The target was an Mss4-like protein from a yeast.

Target sequence: MPIKSYSDLGGKWPTGIVRCPFDSCNTRIIALTPQLASTEVLLENAPSMAAQGKSFLQVNDVWDFDNVGVSRTAPDLEKSEAVGQLSKVERLLICGECDKGPIGFAGYVNAQDSDVKNLRYYLSCDTVKYDV

Starting nanobody (numbered sequentially along the chain): QVQLVESGGGLVQPGGSLRLSCAASGRDGSISNFDLLAWFRQAPGQGLEAVATIDNGNGNTYYADSVKGRFTISRDNSKNTLYLQMNSLRAEDTAVYYCAAHSIYNPNSKYWGQGTLVTVSS

All structures and outcomes described here came from a structural model and are plausible predictions, not measurements.

## Mutant 1: Ala100→Trp + Pro107→Arg

In the binder's CDR3, Ala100 lay against target Trp63, and Pro107 against target Gly96 and Asp99. Replacing both was computed to be unfavorable, so the starting design remained the running best. The mutant had no reliable pose. Tryptophan may have crowded Trp63, but its effect could not be separated from the arginine's.

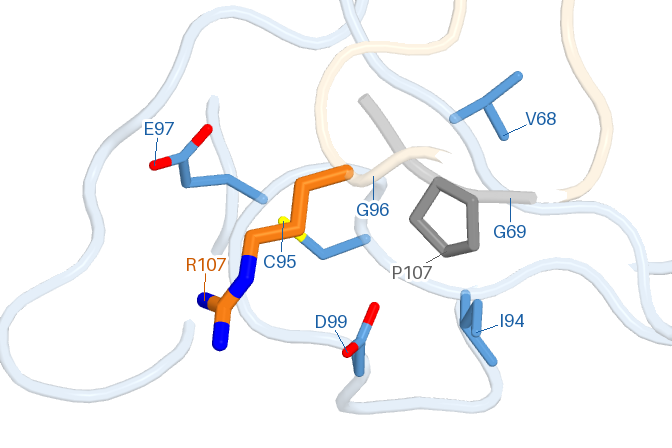
Pro107→Arg laid onto the earlier pose near target Gly96 and Asp99, with the old side chain gray, the new one orange and target residues blue. The close-ups each come from a single predicted structure, whose polar contacts are dashed; a bond that most other predictions lack is treated as absent in the text.

## Mutant 2: Tyr105→Phe

Tyr105 in CDR3 rested on target Val70, Arg72 and Arg91. Removing its hydroxyl was computed to be neutral, and the mutation was not kept. Phenylalanine touched target Val70, Arg72 and Val116, while binder Asn108 lost its backbone hydrogen bond to target Gly96. The ring probably mattered more than the hydroxyl.

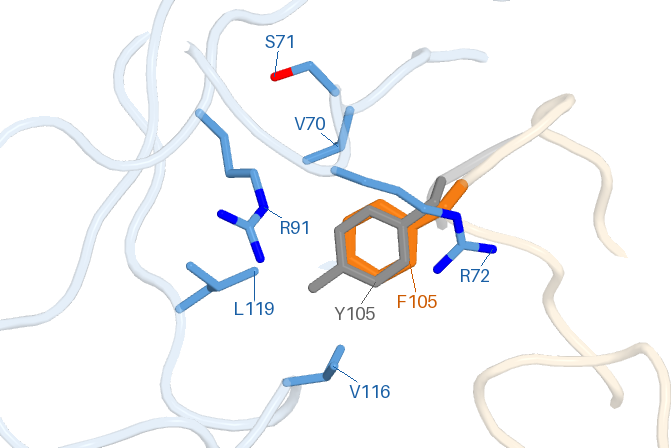
Tyr105→Phe among target Val70, Arg72, Arg91 and Val116.

## Mutant 3: Asp28→Thr + Asn33→Phe + His102→Trp

Asp28 and Asn33 in CDR1 had no lasting contact with the target, whereas His102 in CDR3 sat against target Val62 and Trp63. The combination was computed to be unfavorable and was dropped. No dependable binding pose emerged. An indole may have been too bulky at position 102, although the CDR1 mutations could also have altered their loop.

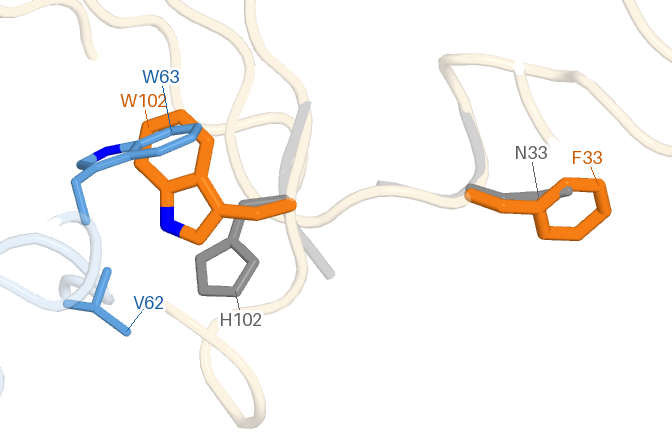
Asn33→Phe + His102→Trp laid onto the earlier pose, with target Val62 and Trp63.

## Mutant 4: Ala100→Phe

This mutation put an aromatic ring where the methyl of binder Ala100 met target Trp63. It was computed to be unfavorable, leaving the running best unchanged. The mutant could not be placed with confidence. This single mutation, consistent with the earlier tryptophan, suggested that position 100 had little room for a large side chain.

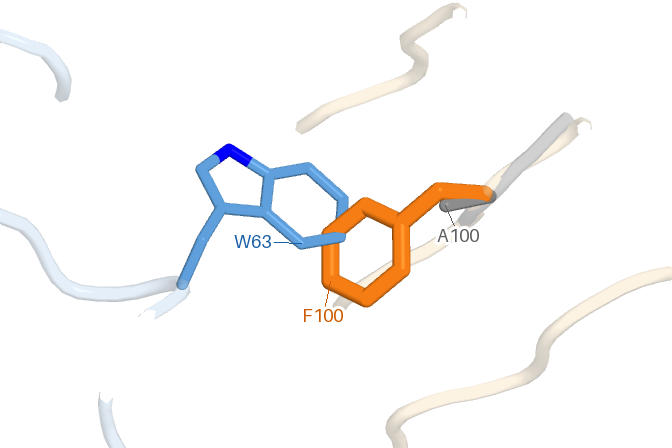
Ala100→Phe laid onto the earlier pose beside target Trp63.

## Mutant 5: Asn58→Ser + Asn106→Gly

Asn58 in CDR2 hydrogen-bonded to target Asp115, and Asn106 in CDR3 made no regular contact. The pair was computed to be strongly favorable and became the running best.

Ser58 kept the bond to Asp115, and Gly106 found no steady partner. Binder Asp55 now also packed against Asp115, and binder Tyr62 gained packing and a hydrogen bond with target Asn118. Two backbone hydrogen bonds disappeared, from binder Ile104 to target Val70 and from binder Asn108 to target Gly96. A shorter serine may have let CDR2 settle closer, or glycine may have relieved strain in CDR3; neither mutation was tested alone.

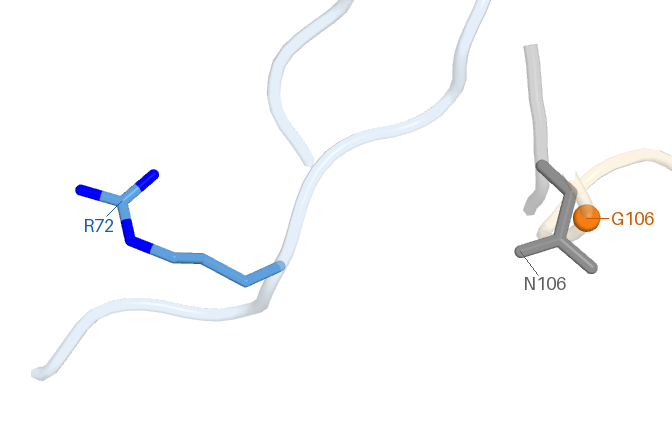
Asn106→Gly near target Arg72.

## Mutant 6: Ala38→Met + Asp55→Tyr + His102→Trp

Binder Ala38 and His102 both touched target Trp63, with His102 also reaching target Val62. Asp55 in CDR2 hydrogen-bonded to the backbone of target Val116, close to the like charge of target Asp115. Computed to be strongly unfavorable, the mutant was discarded. It had no trustworthy pose. Crowding around Trp63 and loss of the aspartate's hydrogen bond were both plausible causes.

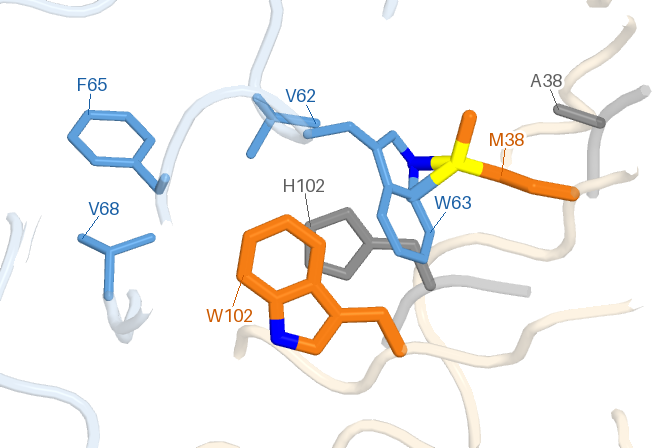
His102→Trp + Ala38→Met with target Val62, Trp63 and Phe65.

## Mutant 7: Tyr105→Phe

In the running best, binder Tyr105 now contacted target Val70, Arg91 and Val116. Phenylalanine was again computed to be neutral and was not adopted. It retained those partners and added packing and a backbone hydrogen bond with target Arg72, while binder Asp55 gained a bond to the backbone of target Lys117. The extra contacts did not translate into a better design.

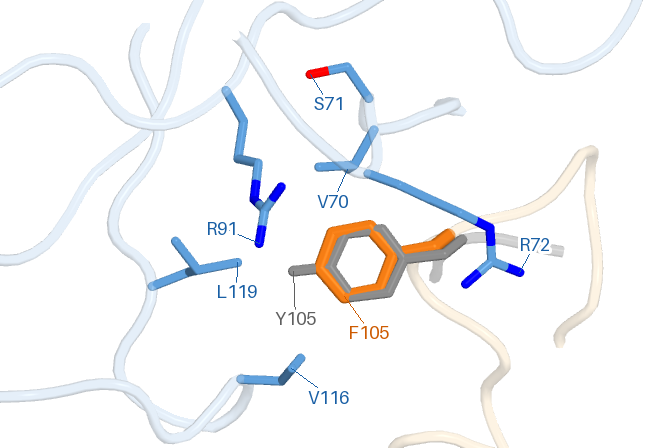
Tyr105→Phe beside target Val70, Arg72, Arg91 and Val116.

## Mutant 8: Asp35→Ile + Lys110→Leu

Asp35 in CDR1 touched target Val116. Lys110 in CDR3 lay along target Trp63 and hydrogen-bonded to the target backbone at Trp63 and Phe65. Making both hydrophobic was computed to be strongly unfavorable, and the running best stood. No reliable complex was predicted. A leucine side chain cannot donate hydrogen bonds as lysine does, which may explain the loss, though Ile35 could have contributed.

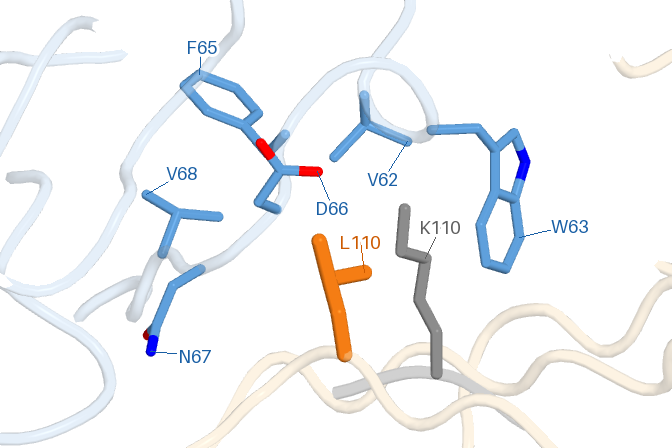
Lys110→Leu with target Trp63, Phe65 and Asp66.

## Mutant 9: His102→Arg

Binder His102 sat against target Val62 and Trp63. Arginine in its place was computed to be favorable and was carried forward.

Arg102 kept both contacts, reached target Phe65 and hydrogen-bonded to the backbones of Val62 and Phe65. Binder Asn108 gained a hydrogen bond to target Asn67 and contact with target Gly96, and binder Asp55 bonded to the backbone of target Lys117. A flexible chain probably fitted this spot better than a rigid ring, and its guanidinium group, well suited to backbone carbonyls, may have helped.

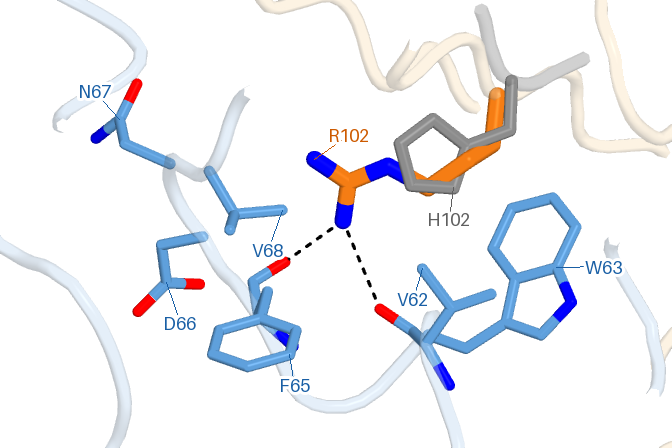
His102→Arg with target Val62, Trp63 and Phe65.

## Mutant 10: Asp55→Leu + Ala100→Thr + Tyr105→Gln

Binder Asp55 bonded to the target backbone at Val116 and Lys117, Ala100 touched target Trp63, and Tyr105 lay on target Val70, Arg91 and Val116. Together the mutations were computed to be strongly unfavorable, and none was kept. The pose was uncertain. Lost hydrogen bonds at 55, a branched side chain at 100 or the missing ring at 105 could each have been responsible.

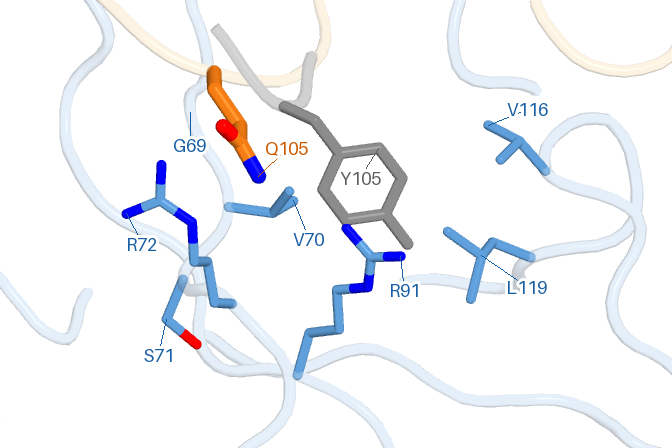
Tyr105→Gln among target Val70, Arg91 and Val116.

## Mutant 11: Ile31→Leu

Ile31 in CDR1 had no consistent partner on the target. Exchanging it for its isomer was computed to be neutral, so isoleucine stayed. Leucine also lacked a steady contact, which probably explained why the branching made little difference.

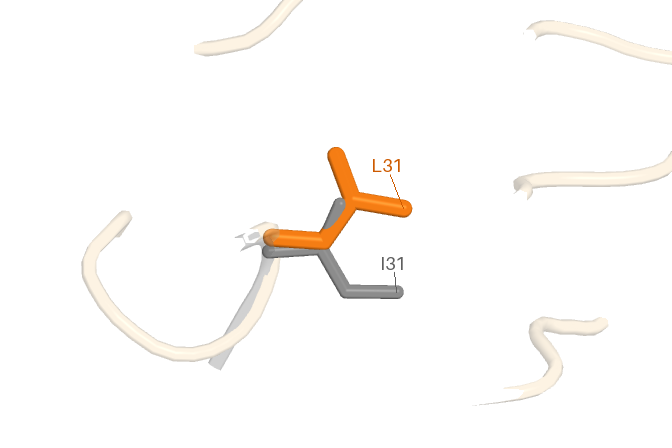
Ile31→Leu, with no target residue close enough to draw.

## Mutant 12: Ser32→Thr

The next residue in CDR1, Ser32, likewise made no lasting target contact. The added methyl was computed to make no real difference and was not retained. Thr32 gained no contact, so a small polar residue of either shape appeared to serve.

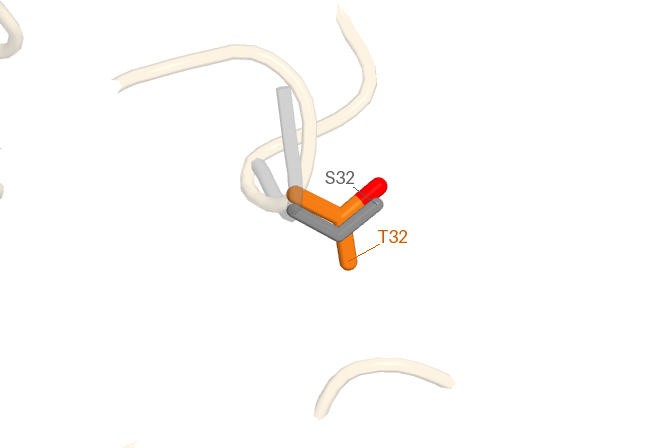
Ser32→Thr, with no target residue within drawing range.

## Mutant 13: Gly57→Ala

Gly57 lay in CDR2 without a steady target contact. With alanine computed to be neutral, the running best kept its glycine. Ala57 made no contact either, and binder Asp55 lost its bond to the backbone of target Lys117, suggesting that this particular bond was dispensable.

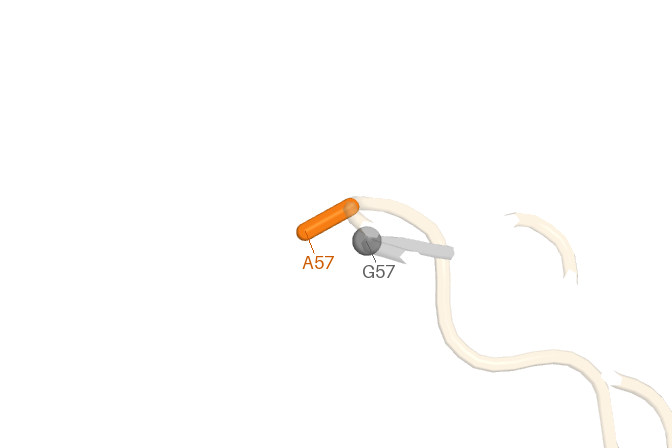
Gly57→Ala, with no target residue near enough to show.

## Mutant 14: Asp35→Leu + Ser58→Arg

Binder Asp35 leaned on target Val116, and binder Ser58 hydrogen-bonded to target Asp115. The double mutant was computed to be strongly unfavorable and was set aside. It could not be positioned reliably. Although arginine complements Asp115 in charge, it may have been too long for a site that accepted serine and asparagine. Alternatively, position 35 may have tolerated hydrophobic residues poorly.

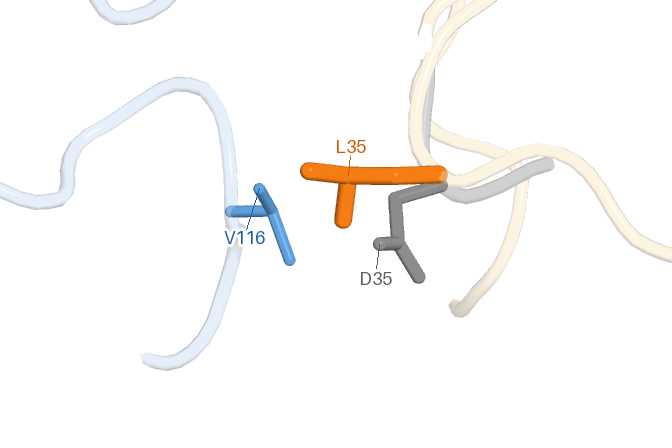
Asp35→Leu laid onto the earlier pose beside target Val116.

## Mutant 15: Arg102→Thr + Tyr105→Phe + Asn108→Ser

In CDR3, Arg102 engaged target Val62, Trp63 and Phe65, Tyr105 met target Val70, Arg91 and Val116, and Asn108 contacted target Asn67, Val68 and Gly96. The net effect was computed to be neutral, and the running best was unchanged.

Thr102 touched only Trp63, and Ser108 lost Asn67 but kept the hydrogen bond to the Val68 backbone. Phe105 added contact with target Leu119 and a backbone hydrogen bond to target Arg72. Binder Lys110 lost a salt bridge with target Asp66, and binder Asp55 its bond to target Lys117. Gains may have offset losses, but arginine's hydrogen bonds did not appear essential in this combination.

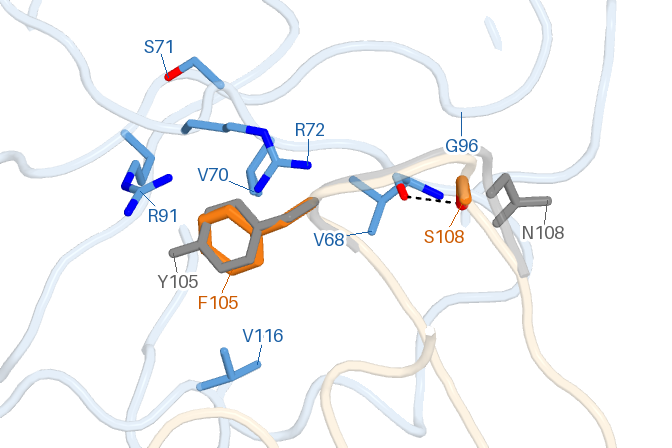
Tyr105→Phe + Asn108→Ser with target Val68, Val70, Arg72 and Gly96.

## Mutant 16: Leu36→Phe + Asn108→Ser

Leu36 in CDR1 bridged target Trp63, Val116 and Lys117, while binder Asn108 hydrogen-bonded to target Asn67 and the backbone of target Val68. This pair was computed to be strongly unfavorable and went no further. No convincing pose was found. Because Ser108 had been tolerated in the previous mutant, the likelier cause was a phenylalanine too broad for the space around position 36.

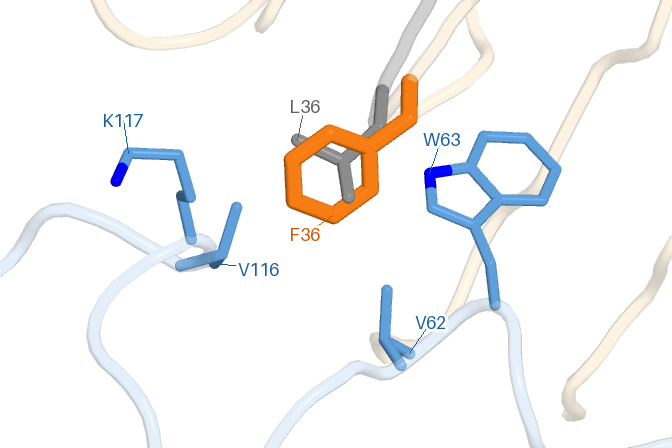
Leu36→Phe with target Trp63, Val116 and Lys117.

## Mutant 17: Asn56→Val + Tyr105→Phe + Pro107→Gly

Neither Asn56 in CDR2 nor Pro107 in CDR3 had a steady contact in the running best, and binder Tyr105 still lay on target Val70, Arg91 and Val116. The three mutations were computed to be favorable together, and all were carried forward.

Phe105 added target Leu119, while Val56 and Gly107 made no lasting contacts. Binder Arg102 stopped packing against target Val62 and Phe65, and binder Ile104 against target Val116, so the contacts did not explain the gain. Since Phe105 alone had twice been neutral, a change in loop shape or flexibility from the other mutations was one possibility.

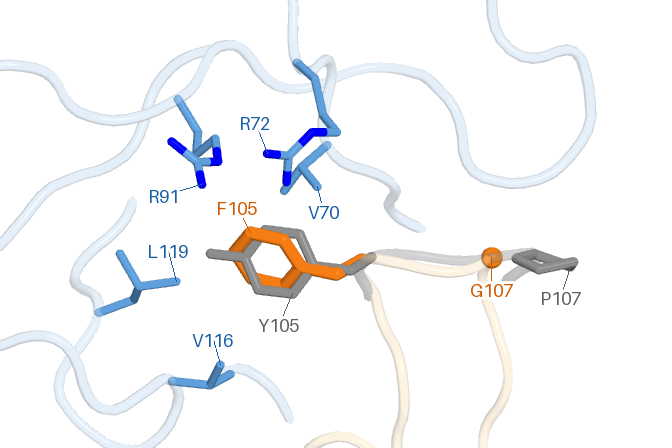
Tyr105→Phe + Pro107→Gly with target Val70, Arg91, Val116 and Leu119.

## Mutant 18: Asn60→Gln + Ile104→Ser

Asn60 in CDR2 hydrogen-bonded to target Asp115, and Ile104 in CDR3 nestled among target Val62, Val70 and Tyr121. Changing both was computed to be strongly unfavorable, so neither mutation was kept. The mutant lacked a reliable pose. Serine probably left a hydrophobic patch unfilled, and the longer glutamine may also have disturbed the bonding around Asp115.

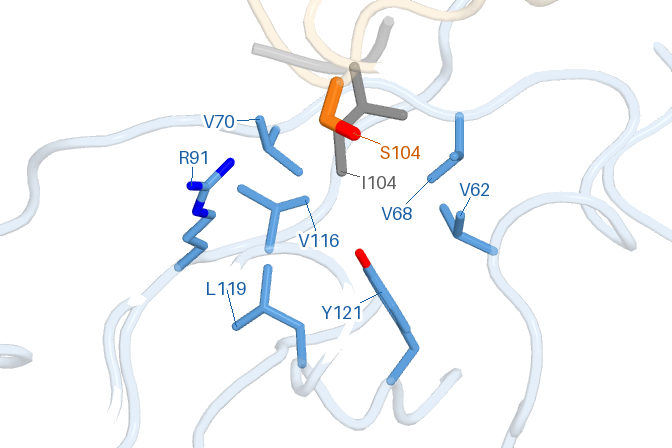
Ile104→Ser among target Val62, Val70 and Tyr121.

## The final design and what the target wants

The best design overall was mutant 17, computed to be far more favorable than the start. It carried Asn56→Val + Asn58→Ser + His102→Arg + Tyr105→Phe + Asn106→Gly + Pro107→Gly, and its interface was predicted with confidence.

Final sequence: QVQLVESGGGLVQPGGSLRLSCAASGRDGSISNFDLLAWFRQAPGQGLEAVATIDVGSGNTYYADSVKGRFTISRDNSKNTLYLQMNSLRAEDTAVYYCAARSIFGGNSKYWGQGTLVTVSS

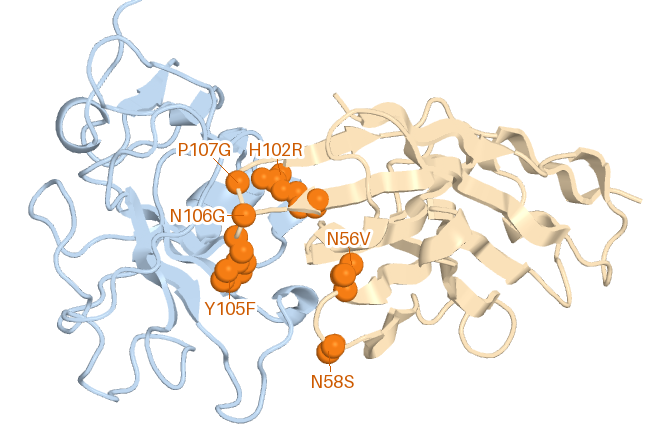
The whole final complex, with the target pale blue, the binder pale orange and side chains that differ from the start as orange spheres.

The predictions favored a close fit around target Trp63, formed by binder Leu36, Ala38, Phe40, Ala100, Arg102, Lys110 and Trp112. Position 100 did best as alanine. Arginine outperformed histidine at 102 and, like Lys110, donated hydrogen bonds to the target backbone, although threonine was tolerated in one combination.

Around target Val70, the predictions favored the binder's hydrophobic Ile104 and an aromatic ring at position 105, with or without a hydroxyl. Glycines at 106 and 107 each accompanied a gain, but neither was tested alone. Around target Asp115, the predictions favored short polar side chains at binder positions 58 and 60, together with binder Tyr62. Binder Asp55 bonded to the neighboring target backbone despite the like charge nearby.

The clearest thing to avoid was a large ring at binder position 100. On the weaker evidence of combined mutations, the predictions also disfavored bulkier residues at 36, 38 and 58, tryptophan at 102, a small polar residue at 104, and hydrophobic replacements for the binder's Asp35, Asp55 and Lys110.